# Reshaping a minibinder against a Rhizobium winged helix-turn-helix protein

The target is a winged helix-turn-helix domain-containing protein from Rhizobium, possibly just one domain of it: MSFDEKPVRIDVVPKFKLTVDHSAHAVWVDHPTGSKVLNLTRMEFKLVDCMARHPGRMYERDELIAYCCPESETLHRTIDSHMSNLRSELAAAGARCLLVTVWGSGYKLDIETGVYFVSPRG

The starting design is a 64-residue helical minibinder: MSPEEKERLKEIGQMIQQNMDTDEGMELFAKVLKSHKKELKKLFKENGAEKDFKKLMKRYKKQQ

Predicted complex (target, then binder):
């Protein structure tokens, strides 16, 4: 199989802002067409929180399991299911490009700027 | 399939997934689907993208 042509690469940074709110346990995306809260499980919130702390860093599945599920044996399929749900929520918010699956390796959050954290008070 | 061909199919699959909301991504999917459907589906599943494969197939069938 041969593919001689590729899409022209366009810089996609940074029309999005991502907020991880530890007070509300919520994540939302801001972009030119509006703001949308992502409908995430507790595990999906932890996965976004983990990746958002080091944007652009590729995380292997075992690494994500160790950070997010240290007390239980979590299968790669479980992480993949959570990431698929996260991708669907991002796509619904017009922000599919933020979650990159690096085939054969893992996942990364492809945003270098525009990540914000809201800490719980006290 | 040779190791080189399998690695190339992975690269193409990743491109399809990342660009699945574009005409270019759908065109690439349709091209690969014609000759490598079984292998492409397997690779999507192995990389946690089975739902994306189903969405691409739905769109592909709608366009026929």
């Amino acid at each position: 199989m041969s593919f001689d042509e590729k899409p022209v690469r366009i810089d996609v940074v940074p029309k999005f802002k991502l907020t991880v709110d530890h007070s509300a346990h919520a994540v939302w995306v801001d972009h030119p067409t509006g703001s949308k809260v992502l409908n995430l499980t507790r595990m999906e919130f932890k996965l976004v929180d983990c990746m958002a702390r080091h944007p652009g860093r590729m995380y292997e599945r075992d690494e994500l399991i160790a950070y997010c599920c240290p007390e239980s044996e979590t299968l790669h399929r479980t992480i993949d299911s959570h990431m698929s749900n996260l991708r669907s929520e991002l796509a619904a918010a017009g922000a599919r490009c933020l979650l990159v699956t690096v085939w054969g390796s893992g996942y990364k959050l492809d945003i270098e700027t525009g990540v914000y954290f809201v800490s719980p008070r006290g | 399939m040779s190791p080189e061909e399998k690695e190339r199919l992975k690269e193409i699959g990743q491109m399809i997934q990342q660009n699945m909301d574009t005409d270019e991504g759908m065109e690439l999917f349709a091209k690969v689907l014609k000759s490598h459907k079984k292998e492409l589906k397997k690779l999507f599943k192995e990389n946690g993208a089975e739902k994306d494969f189903k969405k691409l197939m739905k769109r592909y069938k709608k366009q026929q």

The site centres on a target loop bearing Trp103 and Gly104. Binder Gln14 and Gln17 on helix 1, with Leu43, Phe44 and Asn47 on helix 3, surround the tryptophan. Target Arg87 and Arg96 form a basic patch that meets binder aspartates, while target Phe3 offers a hydrophobic contact.

Nothing here is measured: all structures and binding outcomes are computed. Each variant carries swaps in the binder and is compared with the parent, the best design so far.

## p.Asn47Gln

With p.Asn47Gln, computed binding goes down. Binder Asn47 lies against target Trp103 and hydrogen-bonds to the Gly104 backbone. Glutamine keeps both interactions and adds a backbone bond to target Arg61, though binder Met20 leaves target Arg96. The contacts give no clear explanation; perhaps the longer side chain costs more to order.

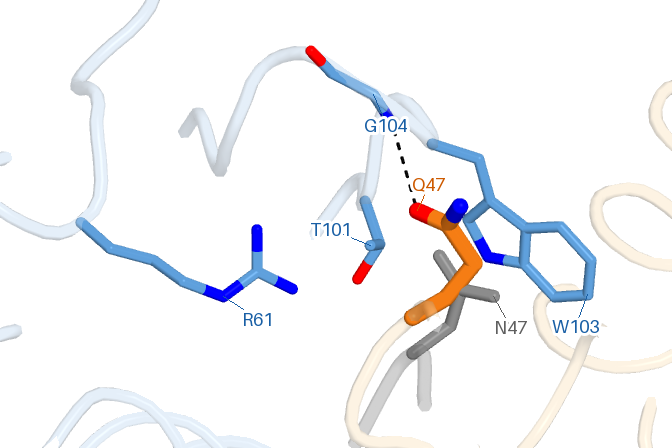
The p.Asn47Gln swap, old side chain gray and new orange, with target Arg61, Thr101, Trp103 and Gly104 in blue. Here and below, any dashes link polar atoms that lie close in one sampled model; a bond that most other predictions lack is treated as absent in the text.

## p.Asn47Asp

The p.Asn47Asp swap also lowers computed binding. Aspartate preserves asparagine's size and makes much the same contacts as glutamine, so length cannot explain both results. A negative charge may be costly to shield from water beside target Trp103.

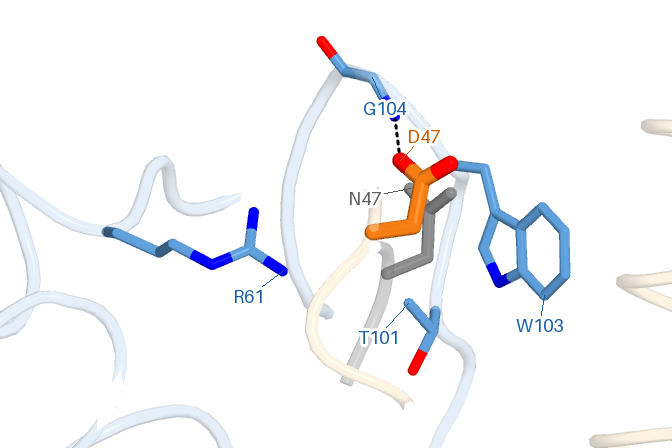
The p.Asn47Asp swap beside target Arg61, Thr101, Trp103 and Gly104.

## p.Gln18Glu and p.Gly48Ser

Combining p.Gln18Glu and p.Gly48Ser sends computed binding far down, and the binder cannot be placed reliably. In the parent, Gln18 only grazes the target around Val100, and loop residue Gly48 brushes target Arg61, Asp80 and Tyr107. Serine may crowd that spot, but the new charge could equally be responsible.

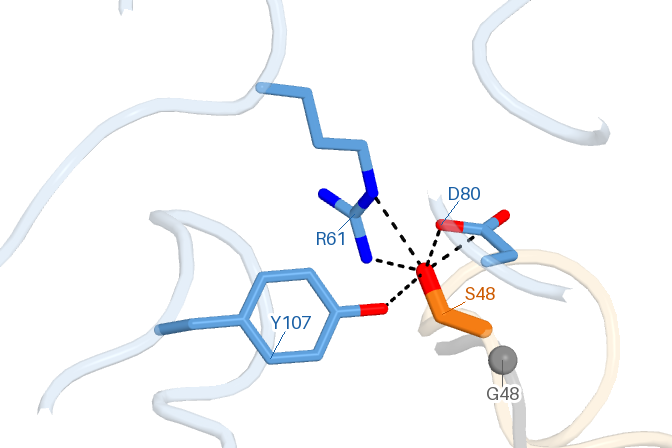
The p.Gly48Ser swap with target Arg61, Asp80 and Tyr107.

## p.Glu11Asp and p.Gln18Asn

Computed binding holds about level with p.Glu11Asp and p.Gln18Asn, both on helix 1. Binder position 11 has no lasting contact either way. Asn18 gains hydrogen bonds to target Arg96 and Thr101, but losses elsewhere, including binder Asp21's salt bridge to Arg96, may offset them. The starting design remains the parent.

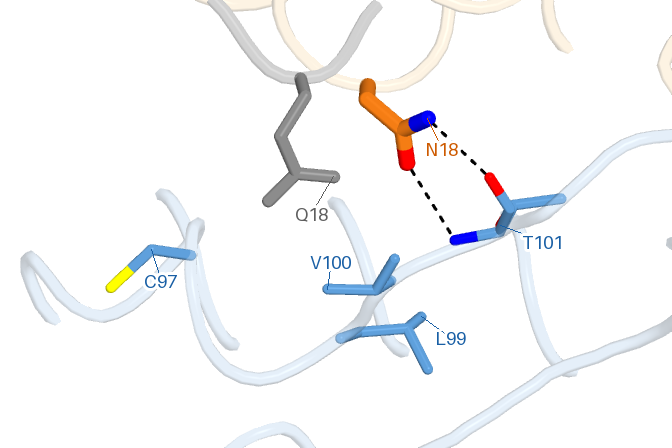
The p.Gln18Asn swap with target Cys97, Leu99, Val100 and Thr101.

## p.Lys10Phe and p.Met20Phe

Together, p.Lys10Phe and p.Met20Phe raise computed binding. Where binder Lys10 hardly reaches target Trp103, Phe10 rests against it. In the loop after helix 1, position 20 trades target Arg96 for Arg87, Ser88 and Ala91. Rigid aromatic rings plausibly cover these surfaces better than flexible chains, though neither swap is tested alone. This variant becomes the parent.

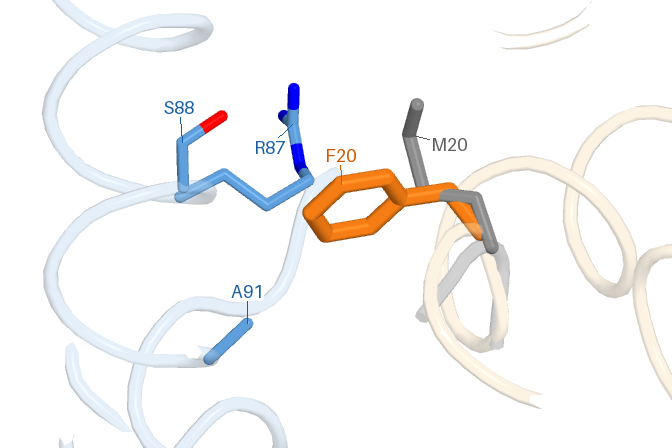
The p.Met20Phe swap with target Arg87, Ser88 and Ala91, the old binder superposed on the new pose.

## p.Gln14Val and p.Asp52Gln

The pair p.Gln14Val and p.Asp52Gln takes computed binding sharply down, leaving no dependable pose. Valine cannot reproduce binder Gln14's side-chain hydrogen bond to the target Trp103 backbone. On helix 4, Asp52 bonds to target Ser84 and pairs with Arg87, and glutamine lacks the charge for that pairing. Either loss could matter.

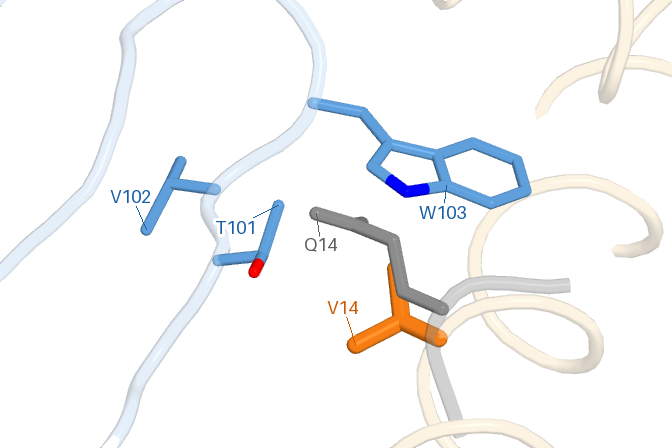
The p.Gln14Val swap, overlaid on the parent's pose, with target Thr101, Val102 and Trp103.

## p.Phe10Ala and p.Phe44Met

Computed binding falls steeply with p.Phe10Ala and p.Phe44Met, and the binder's placement becomes uncertain. Both parental rings lean on target Trp103, from helices 1 and 3. Removing them together probably opens the pocket around the indole, although their shares cannot be separated.

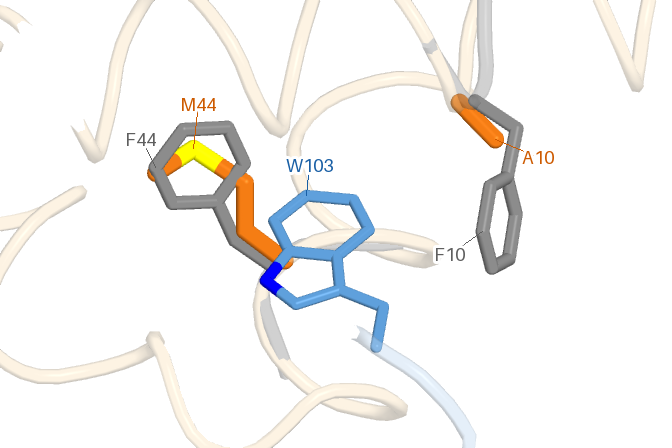
The p.Phe44Met and p.Phe10Ala swaps around target Trp103, overlaid on the parent's pose.

## p.Asn47Leu

On its own, p.Asn47Leu drives computed binding far down, with no convincing complex. Leucine is close to asparagine in size, but its side chain cannot hydrogen-bond to target Gly104. Taken with glutamine and aspartate, this suggests the position needs a short, neutral, polar group.

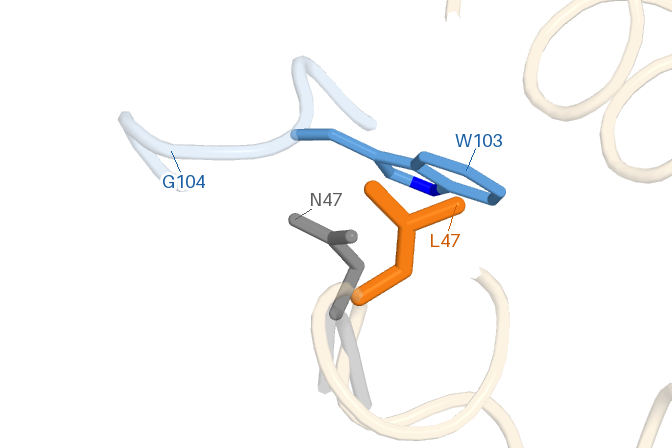
The p.Asn47Leu swap, overlaid on the parent's pose, with target Trp103 and Gly104.

## p.Gln14Met

The p.Gln14Met variant shows a large drop in computed binding and no trustworthy pose. Methionine has roughly glutamine's reach but lacks the amide that bonds to the target Trp103 backbone. That bond therefore looks important, which also fits the earlier valine variant.

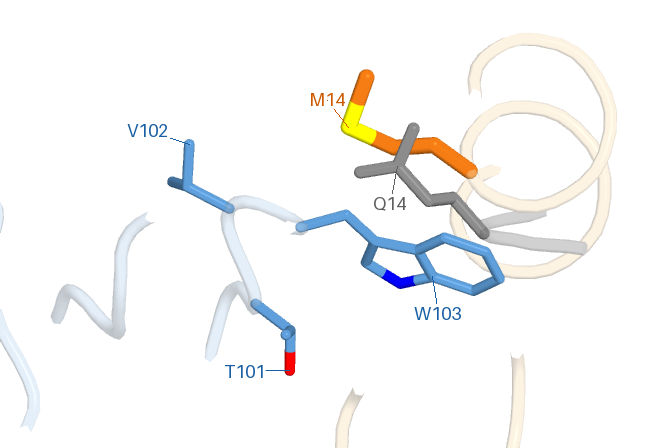
The p.Gln14Met swap with target Thr101, Val102 and Trp103.

## p.Asn47Arg and p.Ala49Asn

With p.Asn47Arg and p.Ala49Asn, computed binding goes far down and the docking is unresolved. Arginine puts a long, charged chain where binder Asn47 fits against target Trp103 and Gly104, whereas Ala49 only skims Trp103. Earlier variants make position 47 the likelier cause, without proving it.

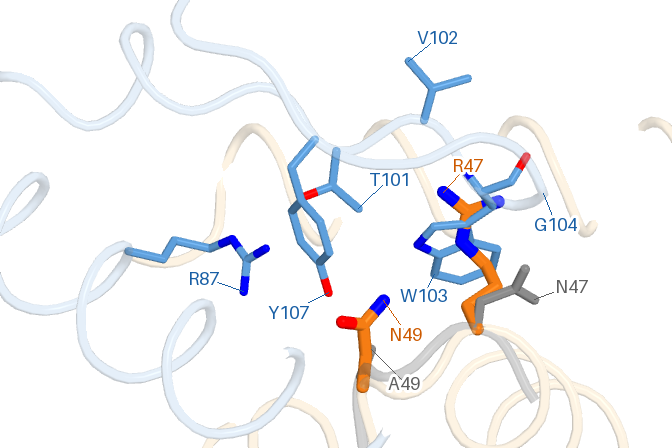
The p.Asn47Arg and p.Ala49Asn swaps, overlaid on the parent's pose, with target residues including Arg87, Trp103 and Gly104.

## p.Ile12Arg and p.Ala49Asp

Computed binding goes up with p.Ile12Arg and p.Ala49Asp. Unlike alanine, Asp49 on helix 4 forms a salt bridge with target Arg87 and hydrogen-bonds to Thr101 and Trp103. Binder position 12 makes no persistent contact before or after, so the carboxylate is the more visible explanation, though it is not isolated.

The pose also shifts: binder Phe20 and Asp52 engage target Arg96, while Gln17 and Gln18 lose their hydrogen bonds to target Trp103 and Leu99, respectively. Both swaps carry forward.

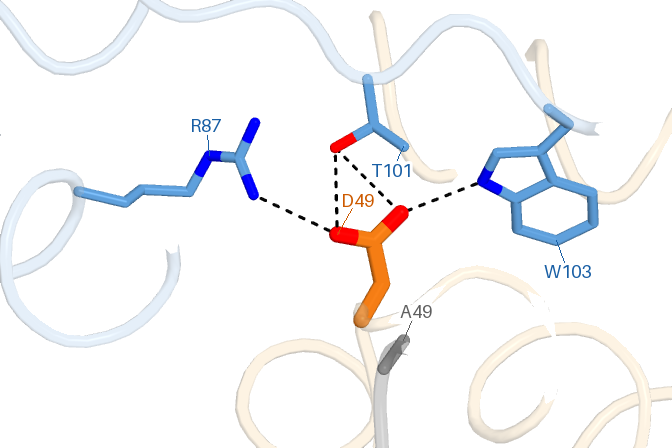
The p.Ala49Asp swap with target Arg87, Thr101 and Trp103.

## p.Phe10Tyr and p.Glu24Gln

Introducing p.Phe10Tyr and p.Glu24Gln brings computed binding far down. Binder Tyr10 stays against target Trp103 and adds a hydrogen bond to the Gly104 backbone, while position 24 on helix 2 stays out of steady contact. The contacts do not explain the loss, a reminder that an extra modelled hydrogen bond guarantees nothing.

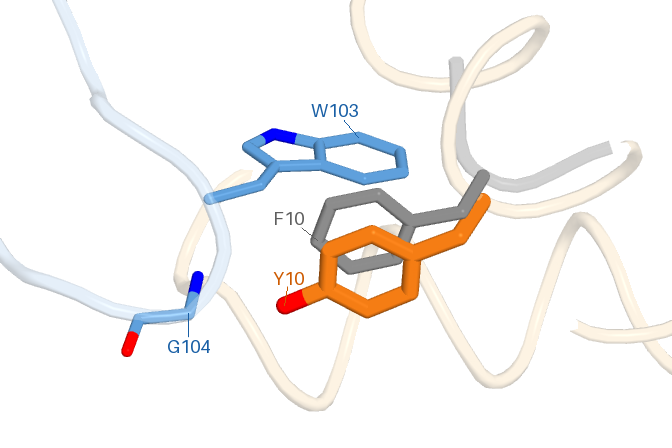
The p.Phe10Tyr swap with target Trp103 and Gly104.

## p.Phe20Lys and p.Asp23Lys

After p.Phe20Lys and p.Asp23Lys, computed binding plunges and no reliable pose emerges. The parent's Phe20 lies against target Arg96, while its Asp23 has no stable target partner. The swaps remove a ring and add positive charge near a basic patch, so lost packing and repulsion are both plausible.

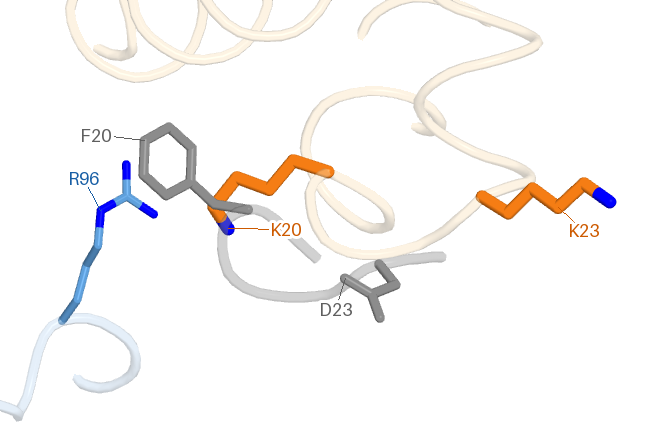
The p.Phe20Lys and p.Asp23Lys swaps with target Arg96.

## p.Glu24Ala and p.Leu43Ala

The p.Glu24Ala and p.Leu43Ala swaps lower computed binding. Binder Ala43 still touches target Trp103, but presumably covers less of it than leucine. Position 24 remains outside the interface, although losing its charge could matter indirectly.

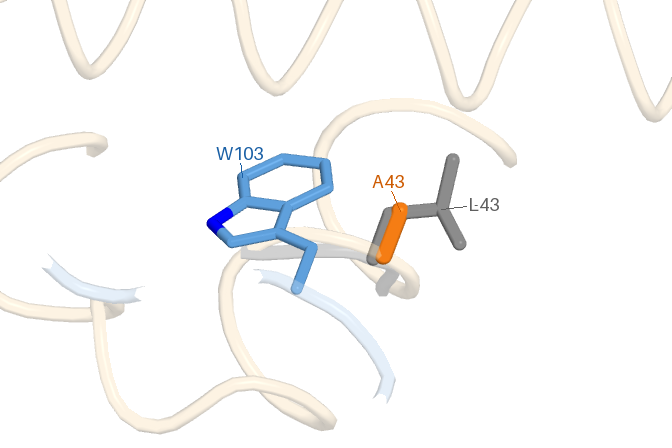
The p.Leu43Ala swap beside target Trp103.

## p.Glu24Gly and p.Leu43Ile

With p.Glu24Gly and p.Leu43Ile, computed binding goes down a long way. Binder Ile43 keeps the contact with target Trp103, and Gln17 even gains a backbone bond to target Arg96, so contacts do not account for it. Glycine and beta-branched isoleucine both favor helices less than the residues they replace, which may unsettle the fold.

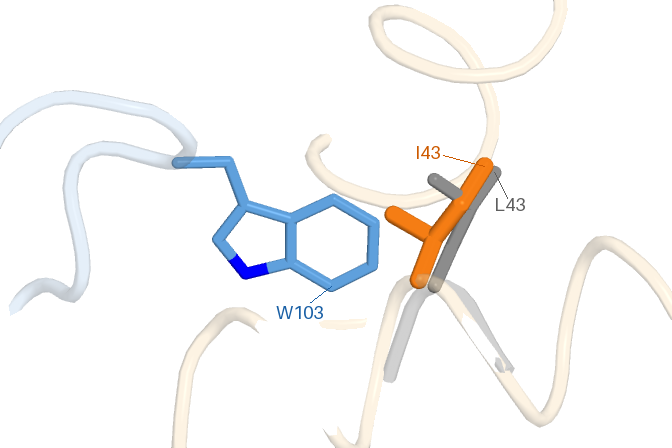
The p.Leu43Ile swap beside target Trp103.

## p.Gln17His

The single swap p.Gln17His moves computed binding up. The parent's Gln17 simply rests on target Trp103; histidine keeps that contact and adds a hydrogen bond to target Arg96. Its flat, polar ring seems suited to serving both neighbours. This variant becomes the parent.

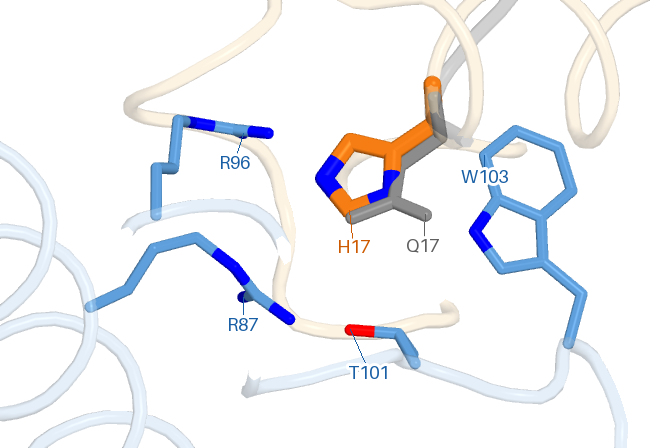
The p.Gln17His swap with target Arg87, Arg96, Thr101 and Trp103.

## p.Asp21Ala and p.Asn47Asp

Pairing p.Asp21Ala with p.Asn47Asp pushes computed binding far down and leaves the pose undetermined. Aspartate again replaces the binder amide beside target Gly104, a change already unfavorable in the starting design. Binder Asp21 only brushes target Arg96, but removing its charge may add to the penalty.

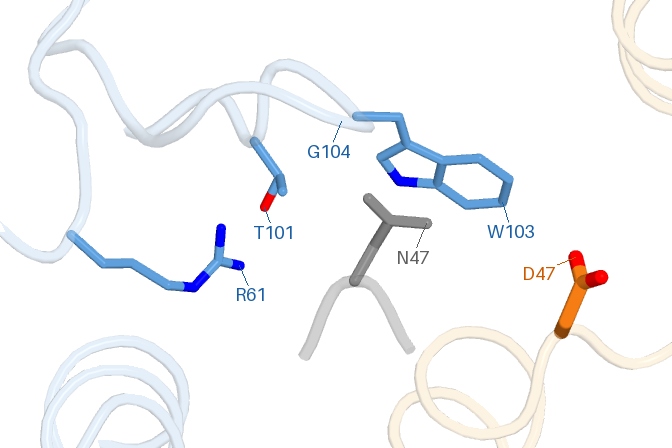
The p.Asn47Asp swap, overlaid on the parent's pose, with target Arg61, Thr101, Trp103 and Gly104.

## The final design and what the target favors

The best design carries p.Lys10Phe, p.Ile12Arg, p.Gln17His, p.Met20Phe and p.Ala49Asp: MSPEEKERLFERGQMIHQNFDTDEGMELFAKVLKSHKKELKKLFKENGDEKDFKKLMKRYKKQQ

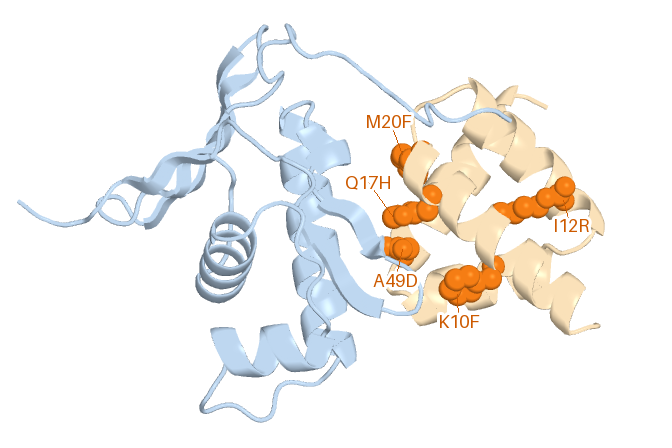
The final complex, target pale blue and binder pale orange, with side chains that differ from the start as orange spheres.

Its computed binding is far above the starting design's, and its interface is confidently predicted.

The predictions favor enclosing target Trp103 with aromatic and hydrophobic side chains, here binder Phe10, Leu43 and Phe44, with His17 also reaching target Arg96. They favor neutral amides against the target loop's backbone: glutamine at binder position 14 and, specifically, asparagine at 47. At the basic patch, they favor binder carboxylates, Asp49 for target Arg87 and Asp52 for Arg96, with Phe20 packed alongside.

They argue against replacing those amides, trimming the tryptophan pocket or putting lysines near target Arg96. Paired swaps also counsel caution with tyrosine at binder position 10, replacing Gly48 or Glu24, and helix-weakening residues, though the individual effects remain unresolved.